A tryptophan near the C-terminus of the target, a DUF4303 domain-containing protein, stands out at a site that also includes other aromatic side chains and a loop rich in aspartate. The binder is a helical minibinder of 66 residues.

Target sequence: MDFNEFKNKLAESTKQAFLEIYNENPSQDIYAFALCNNDSKIAIHPSTNSIEHLEEVSDEDDYHYYKYEPSKWKFDYLGAKESFEEINQICKSIADKHDDDEDWFYQFQNQINQKCIEVLEELKKEDFFSKQTGKEVFLNFSVIDDDLNNEKQRKIISQLNDNHYREDYFEWMKTWDKNKKRAL

Starting binder: KTPGDKQQEKNLAAIAEAERVAARDGDEDLKALLQEWREAKARDPTISVPKELAKRIRRLLYRKSQ

Computed backbone of the complex, before any changes:
Amino acid sequence: MDFNEFKNKLAESTKQAFLEIYNENPSQDIYAFALCNNDSKIAIHPSTNSIEHLEEVSDEDDYHYYKYEPSKWKFDYLGAKESFEEINQICKSIADKHDDDEDWFYQFQNQINQKCIEVLEELKKEDFFSKQTGKEVFLNFSVIDDDLNNEKQRKIISQLNDNHYREDYFEWMKTWDKNKKRAL
Amino acid sequence: KTPGDKQQEKNLAAIAEAERVAARDGDEDLKALLQEWREAKARDPTISVPKELAKRIRRLLYRKSQ
Repeated sequence: MDFNEFKNKLAESTKQAFLEIYNENPSQDIYAFALCNNDSKIAIHPSTNSIEHLEEVSDEDDYHYYKYEPSKWKFDYLGAKESFEEINQICKSIADKHDDDEDWFYQFQNQINQKCIEVLEELKKEDFFSKQTGKEVFLNFSVIDDDLNNEKQRKIISQLNDNHYREDYFEWMKTWDKNKKRAL
Repeated sequence: KTPGDKQQEKNLAAIAEAERVAARDGDEDLKALLQEWREAKARDPTISVPKELAKRIRRLLYRKSQ
């Protein structure tokens, strides 16, 4: 695979997805965007959330989970659907050529994940999200069903955010250890 | 619940699904992975589903659904 060409396609699809959701929902207070992949296959999708949705569905016990977990967001799997379907079909056709080589699959998945993070980081450095919205947007990358260690999660959040969302996320992470200390 | 707690619930659900598919289809690859889990749990009953094992199980379930 030509990863430079892939990254360019992914960047254009990412911008299209965010703009479609942001422009089609002018009454929403959009605060968050993510790219997501799957643990068992290559299936990249965007996810976007609004403050209005967060306030509608969150509760005291799970507020930060609803705030920062892309699978709980209002516009999960929405935006640039045909473009992401094309990207995913390209990845699938390549993965299918190596379907008997699981080590190759995980290496390929890691490369794809890294390109997702790079696209988001580059768009952040260009101020793409803040120029469109007039405010800071929380950015994340996640793999559905992946049990990420805390250090990898901190790295991703730090790479993608240099704002109050990063500090809020890190304060949330501190509660993870306290809640589990005695449960084992 | 932390994100890790929610993921462990999903991992245990994947184990349960793998048990149903292995029993239904007589799938030896799933049975081998499930045996790895049983042995790990026997060594330490408090263990969470190991990350690599959960990943291999989900991947195999996906491939068999194709």

All structures and effects on binding described here are computed predictions, not measurements. Each mutant is made from the parent sequence, the best binder up to that point, and compared with it.

## Mutant 1: position 59

It would seem that arginine 59 to threonine leaves predicted affinity for the target far lower. In the binder's third helix, Arg59 forms a salt bridge with target Glu102, hydrogen-bonds to the Ser40 backbone and rests against Ser40 and Phe105. Threonine is short and uncharged, so it probably cannot span these partners. The mutant has no reliable placement on the target and is dropped.

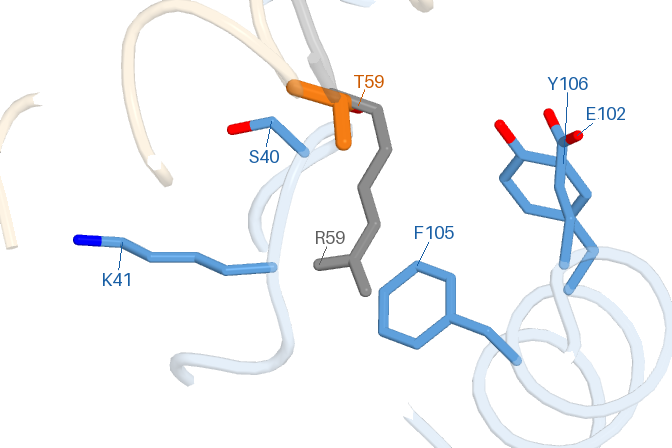
Arginine 59 to threonine, with the old side chain gray, the new one orange, and target residues including Ser40, Glu102 and Phe105 blue. Throughout, dashed lines are the polar contacts of just the one model drawn; the discussion ignores those that don't recur across predictions.

## Mutant 2: positions 1 and 5

Lysine 1 to tyrosine and aspartate 5 to serine are assessed here, and predicted binding is weaker than the parent's. Binder Lys1 only grazes target Asp62, whereas Tyr1 hydrogen-bonds to it through the binder backbone and lies against Tyr65, Trp172 and Trp176. Position 5 makes no lasting contact either way. Binder Thr2 and Pro3 lose some tryptophan packing, so the new ring may compete with its neighbors. Neither mutation is kept.

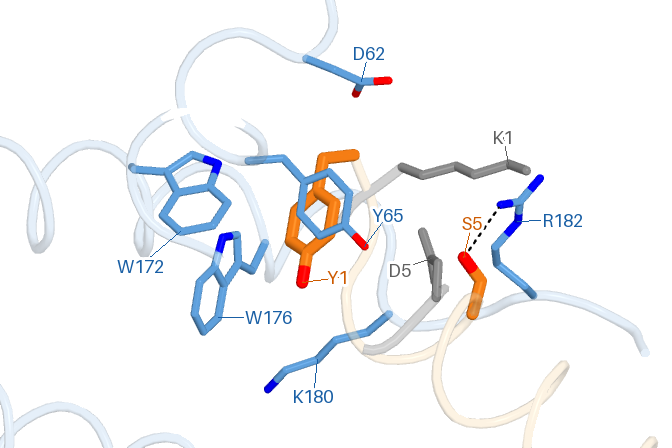
Lysine 1 to tyrosine and aspartate 5 to serine, with target Asp62, Tyr65, Trp172 and Trp176.

## Mutant 3: positions 3 and 59

Applied to the parent sequence, proline 3 to valine with arginine 59 to methionine strongly disfavors predicted binding. Pro3, in the binder's first helix, sits against target Trp172 and Trp176. Methionine retains much of arginine's length but cannot form the salt bridge to target Glu102. Either change could explain why no dependable complex emerges, and both are discarded.

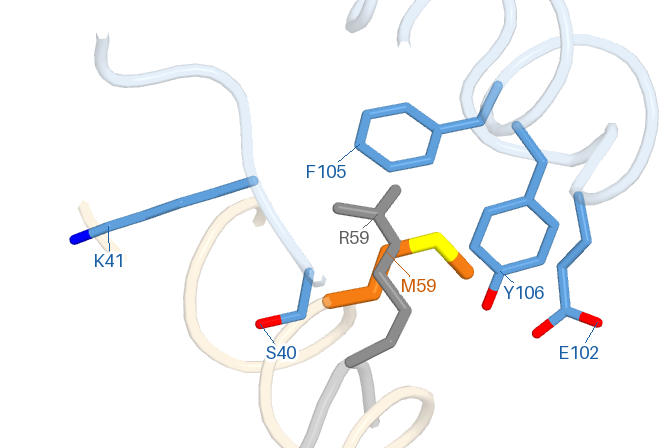
Arginine 59 to methionine, with target Ser40, Glu102 and Phe105.

## Mutant 4: positions 4 and 62

Glycine 4 to tyrosine with tyrosine 62 to asparagine is expected to lower affinity. Where glycine has no steady partner, Tyr4 reaches target Leu148, Trp176 and Lys178 and hydrogen-bonds to Asn150. However, binder Asn62 keeps target Lys41 but loses Ser40, and binder Gln7 and Lys10 let go of target Asp145. These losses may outweigh the added packing. The parent stands.

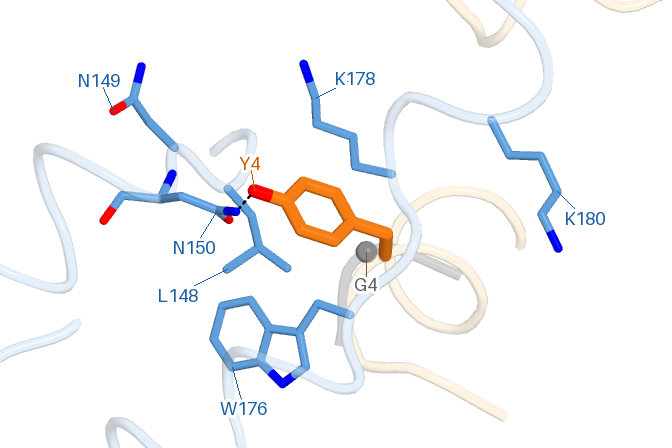
Glycine 4 to tyrosine, with target Leu148, Asn150, Trp176 and Lys178.

## Mutant 5: positions 63 and 66

What arginine 63 to serine and glutamine 66 to histidine do to predicted binding is reduce it sharply. Binder Arg63 pairs with target Glu102 and hydrogen-bonds to the Asp99 backbone, while binder Gln66 merely brushes target Lys92. Losing the arginine is thus the likelier cause, though it is not tested alone. The mutant cannot be placed with confidence and is set aside.

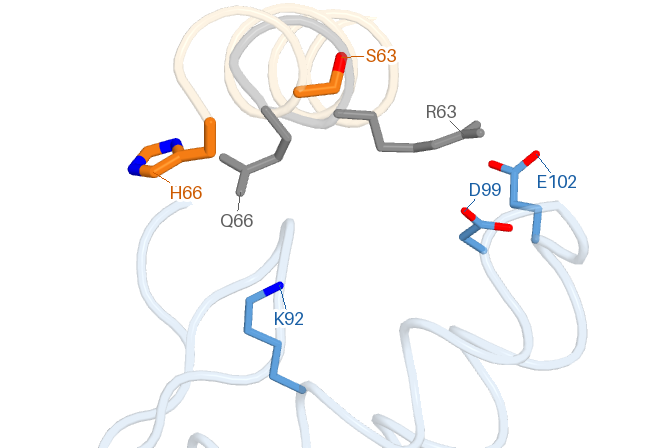
Arginine 63 to serine and glutamine 66 to histidine, with target Lys92, Asp99 and Glu102.

## Mutant 6: position 51

Lysine 51 to arginine appears to leave predicted affinity higher. In the third helix, Lys51 simply rests on target Asp147. Arg51 hydrogen-bonds to that residue's backbone and forms a salt bridge with target Asp146, although the like charge of Lys152 remains close. Arginine's broad guanidinium group probably suits a loop offering both carboxylate and backbone oxygens. This becomes the parent sequence.

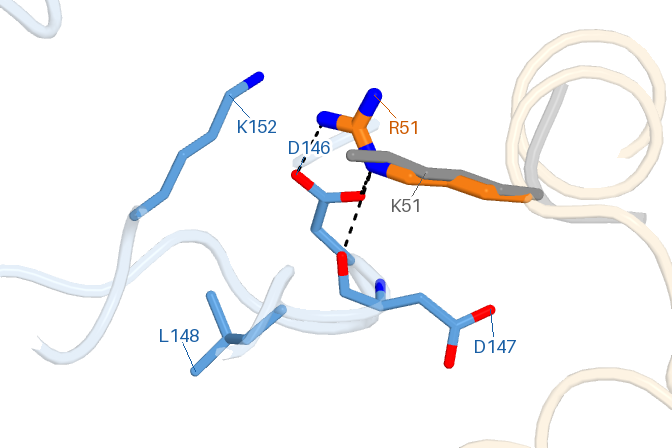
Lysine 51 to arginine, with target Asp146, Asp147 and Lys152.

## Mutant 7: positions 5 and 51

Here aspartate 5 to glutamate is assessed with arginine 51 to lysine, and modelled binding is weaker than the parent's. Position 5 still has no steady partner. Lys51 returns to packing on target Asp147, without the backbone hydrogen bond or the Asp146 salt bridge. This fits the preference just seen, and Arg51 stays.

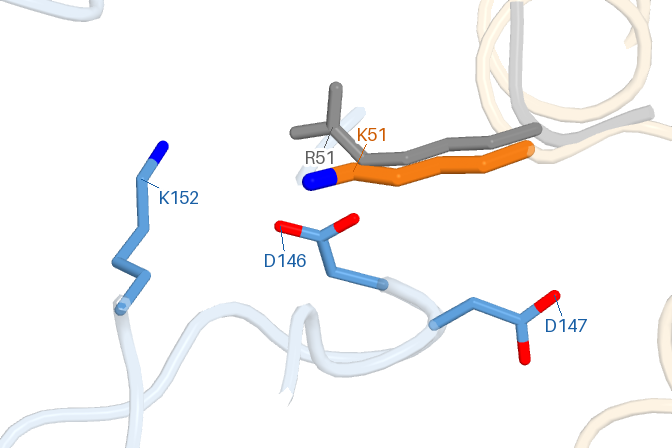
Arginine 51 to lysine, with target Asp146, Asp147 and Lys152.

## Mutant 8: positions 7 and 49

Introduced into the parent, glutamine 7 to isoleucine with valine 49 to alanine heavily disfavors computed binding. Binder Gln7 lies along target Asp145 to Asp147 and hydrogen-bonds to the Asp145 backbone, which an isoleucine side chain cannot do. Val49, in a binder loop, has no consistent target contact but could matter to the fold. No convincing bound arrangement results, and the pair is rejected.

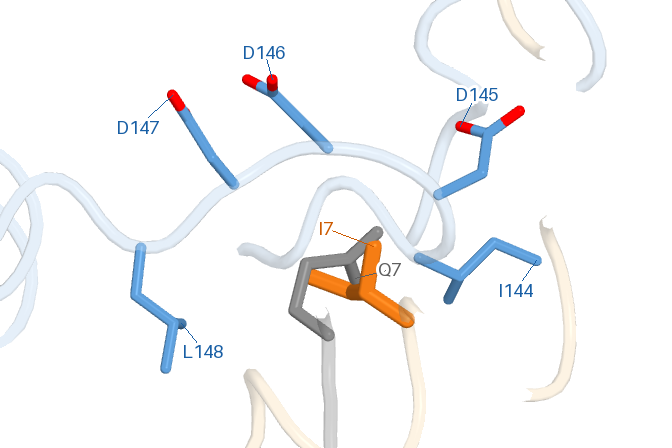
Glutamine 7 to isoleucine, with target Asp145, Asp146 and Asp147.

## Mutant 9: positions 55 and 59

Lysine 55 to leucine with arginine 59 to methionine is expected to lower affinity greatly. Binder Lys55 pairs with target Asp39 and leans on Tyr106, while binder Arg59 pairs with target Glu102. Hydrophobic replacements offer no charge to these acids, which plausibly explains why the binder's position becomes uncertain. The parent is unchanged.

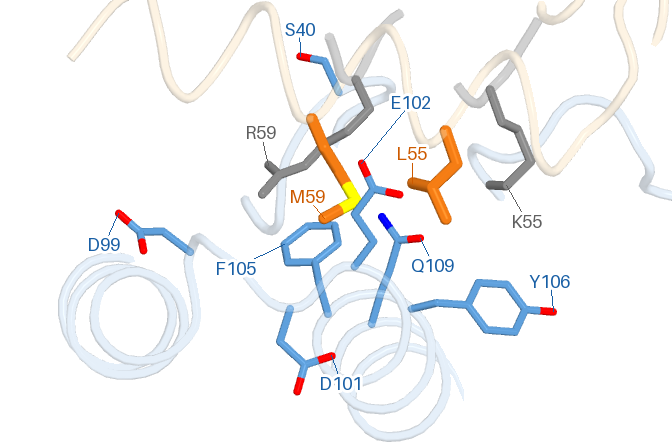
Lysine 55 to leucine and arginine 59 to methionine, with target Glu102, Phe105 and Tyr106.

## Mutant 10: positions 4 and 48

What glycine 4 to arginine and serine 48 to tyrosine do to predicted binding is improve it. Neither original residue holds a target contact. Arg4 forms salt bridges with target Asp147 and Asp177, hydrogen-bonds to Asn150 and the Leu148 backbone, and lies against Trp176. Tyr48, in a binder loop, only skims target Asn179. The contacts suggest a larger role for arginine, but the gain belongs to the pair, and both are carried forward.

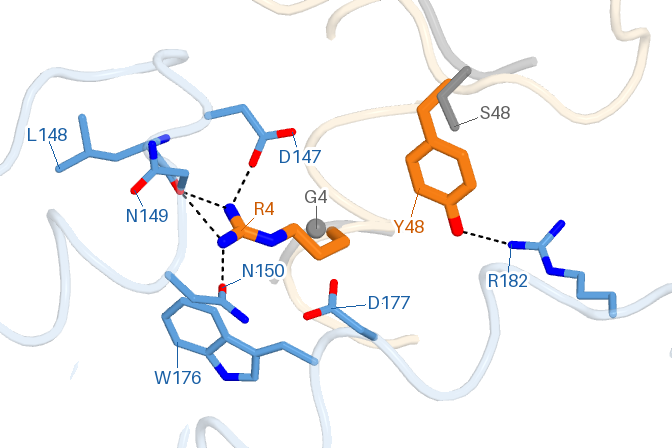
Glycine 4 to arginine and serine 48 to tyrosine, with target Asp147, Asn150, Trp176 and Asp177.

## Mutant 11: position 5

It would seem that aspartate 5 to glutamate leaves predicted affinity about where it was. In this parent, Asp5 hydrogen-bonds to target Asn179. Glutamate does the same with the same charge, so its extra length apparently adds little. Asp5 is retained.

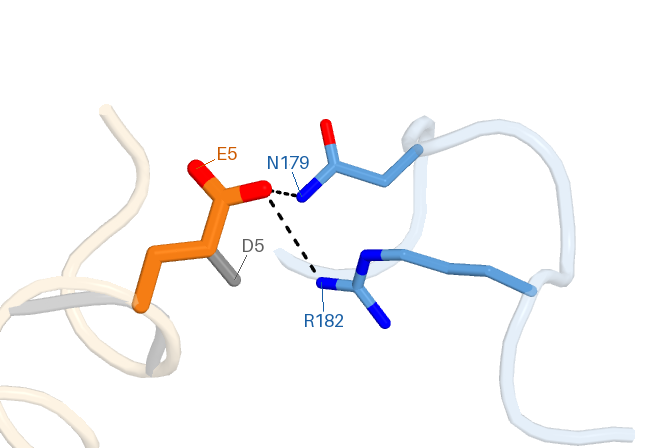
Aspartate 5 to glutamate, with target Asn179 and Arg182.

## Mutant 12: positions 6 and 29

The mutant assessed here combines lysine 6 to isoleucine with aspartate 29 to glutamate, and its computed binding is stronger than the parent's. Ile6 gives up lysine's salt bridge to target Asp62 but stays against Tyr65, whose ring may suit a hydrophobic neighbor. Binder Thr2 also gains packing on target Lys178. Position 29, in the second helix, shows no steady target contact, but its contribution cannot be separated. Both mutations join the parent sequence.

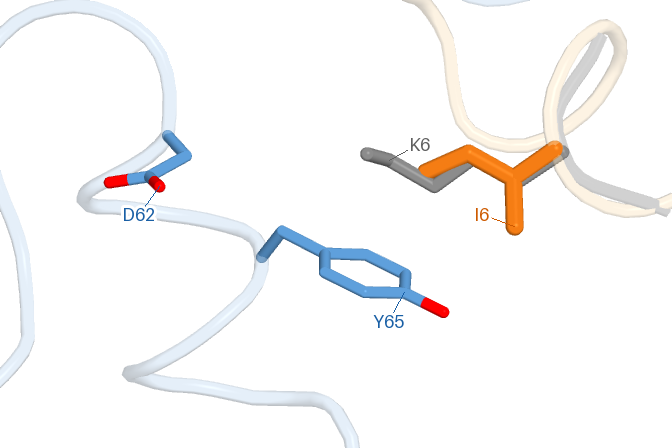
Lysine 6 to isoleucine, with target Asp62 and Tyr65.

## Mutant 13: positions 4 and 58

Applied to the parent sequence, arginine 4 to glutamine with arginine 58 to leucine strongly disfavors predicted binding. Neutral glutamine cannot reproduce the salt bridges to target Asp147 and Asp177. Binder Arg58 lies against target Asp145, probably a poor setting for leucine. Without a trustworthy complex, the effects remain entangled, and neither mutation is kept.

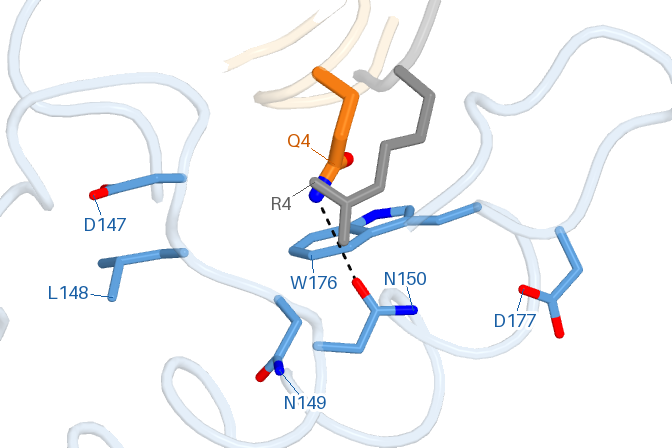
Arginine 4 to glutamine, with target Asp147, Trp176 and Asp177.

## Mutant 14: position 55

Lysine 55 to tyrosine in the binder is expected to lower affinity markedly. Tyrosine fits against target Asp39 and Tyr106 and hydrogen-bonds to Gln109, but lysine's salt bridges to Asp39 and Asp146 disappear. Binder Thr2 and Asp5 also lose contacts. Packing seems a poor substitute for charge here, and Lys55 stays.

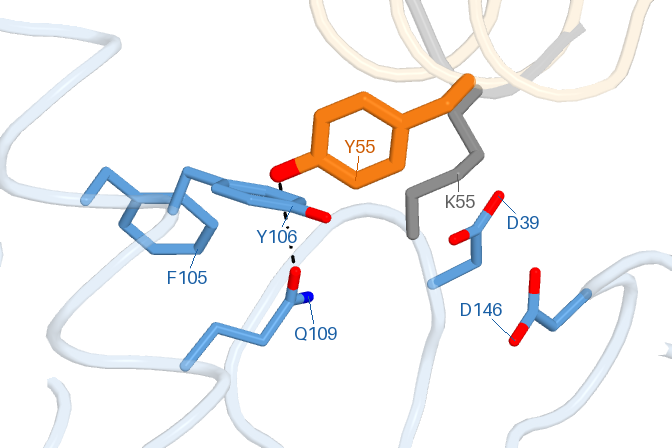
Lysine 55 to tyrosine, with target Asp39, Tyr106, Gln109 and Asp146.

## Mutant 15: position 62

What tyrosine 62 to aspartate does to modelled binding is reduce it severely. Binder Tyr62 covers target Ser40 and Lys41. Aspartate removes that ring and brings negative charge to a largely acidic site, and either effect might explain the lack of a settled binding mode. The mutation is dropped.

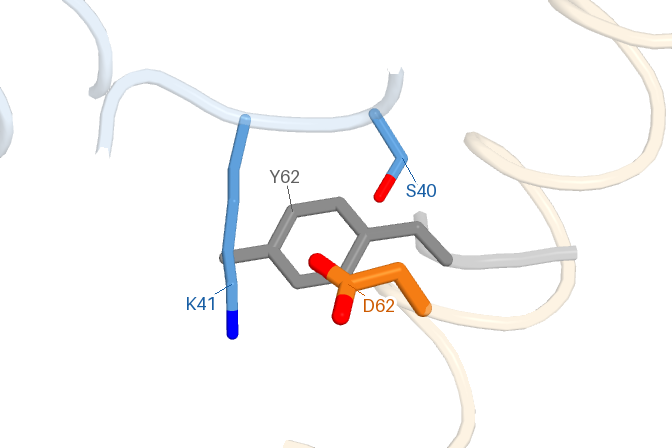
Tyrosine 62 to aspartate, with target Ser40 and Lys41.

## What the predictions favor

The best design is mutant 12, predicted to bind far better than the start. It carries glycine 4 to arginine, lysine 6 to isoleucine, aspartate 29 to glutamate, serine 48 to tyrosine and lysine 51 to arginine.

Final binder: KTPRDIQQEKNLAAIAEAERVAARDGDEELKALLQEWREAKARDPTIYVPRELAKRIRRLLYRKSQ

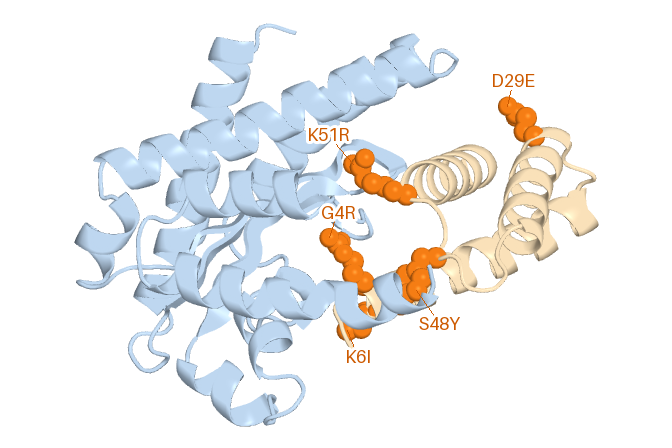
The final complex, with the target pale blue, the binder pale orange and side chains that differ from the start as orange spheres.

The predictions favor long, positively charged side chains along the binder's third helix: arginine over lysine at 51 for target Asp146, lysine at 55 for Asp39 and Asp146, and arginines at 59 and 63 for Glu102. Arginine at 58 and tyrosine at 62 complete this face. Single mutations support the choices at 51, 55, 59 and 62, while the others rest on paired mutations and contacts.

In the first helix, where the evidence is likewise paired, they favor proline at 3 against target Trp172 and Trp176, arginine at 4 between Asp147 and Asp177, isoleucine at 6 on Tyr65, and glutamine at 7 for the Asp145 backbone. Position 5 accepts either acidic residue.

The predictions argue against neutralizing the binder's charges at 4, 55, 58, 59 and 63, replacing its Tyr62 with a small polar or acidic residue, or adding aromatic contacts at the expense of existing ones.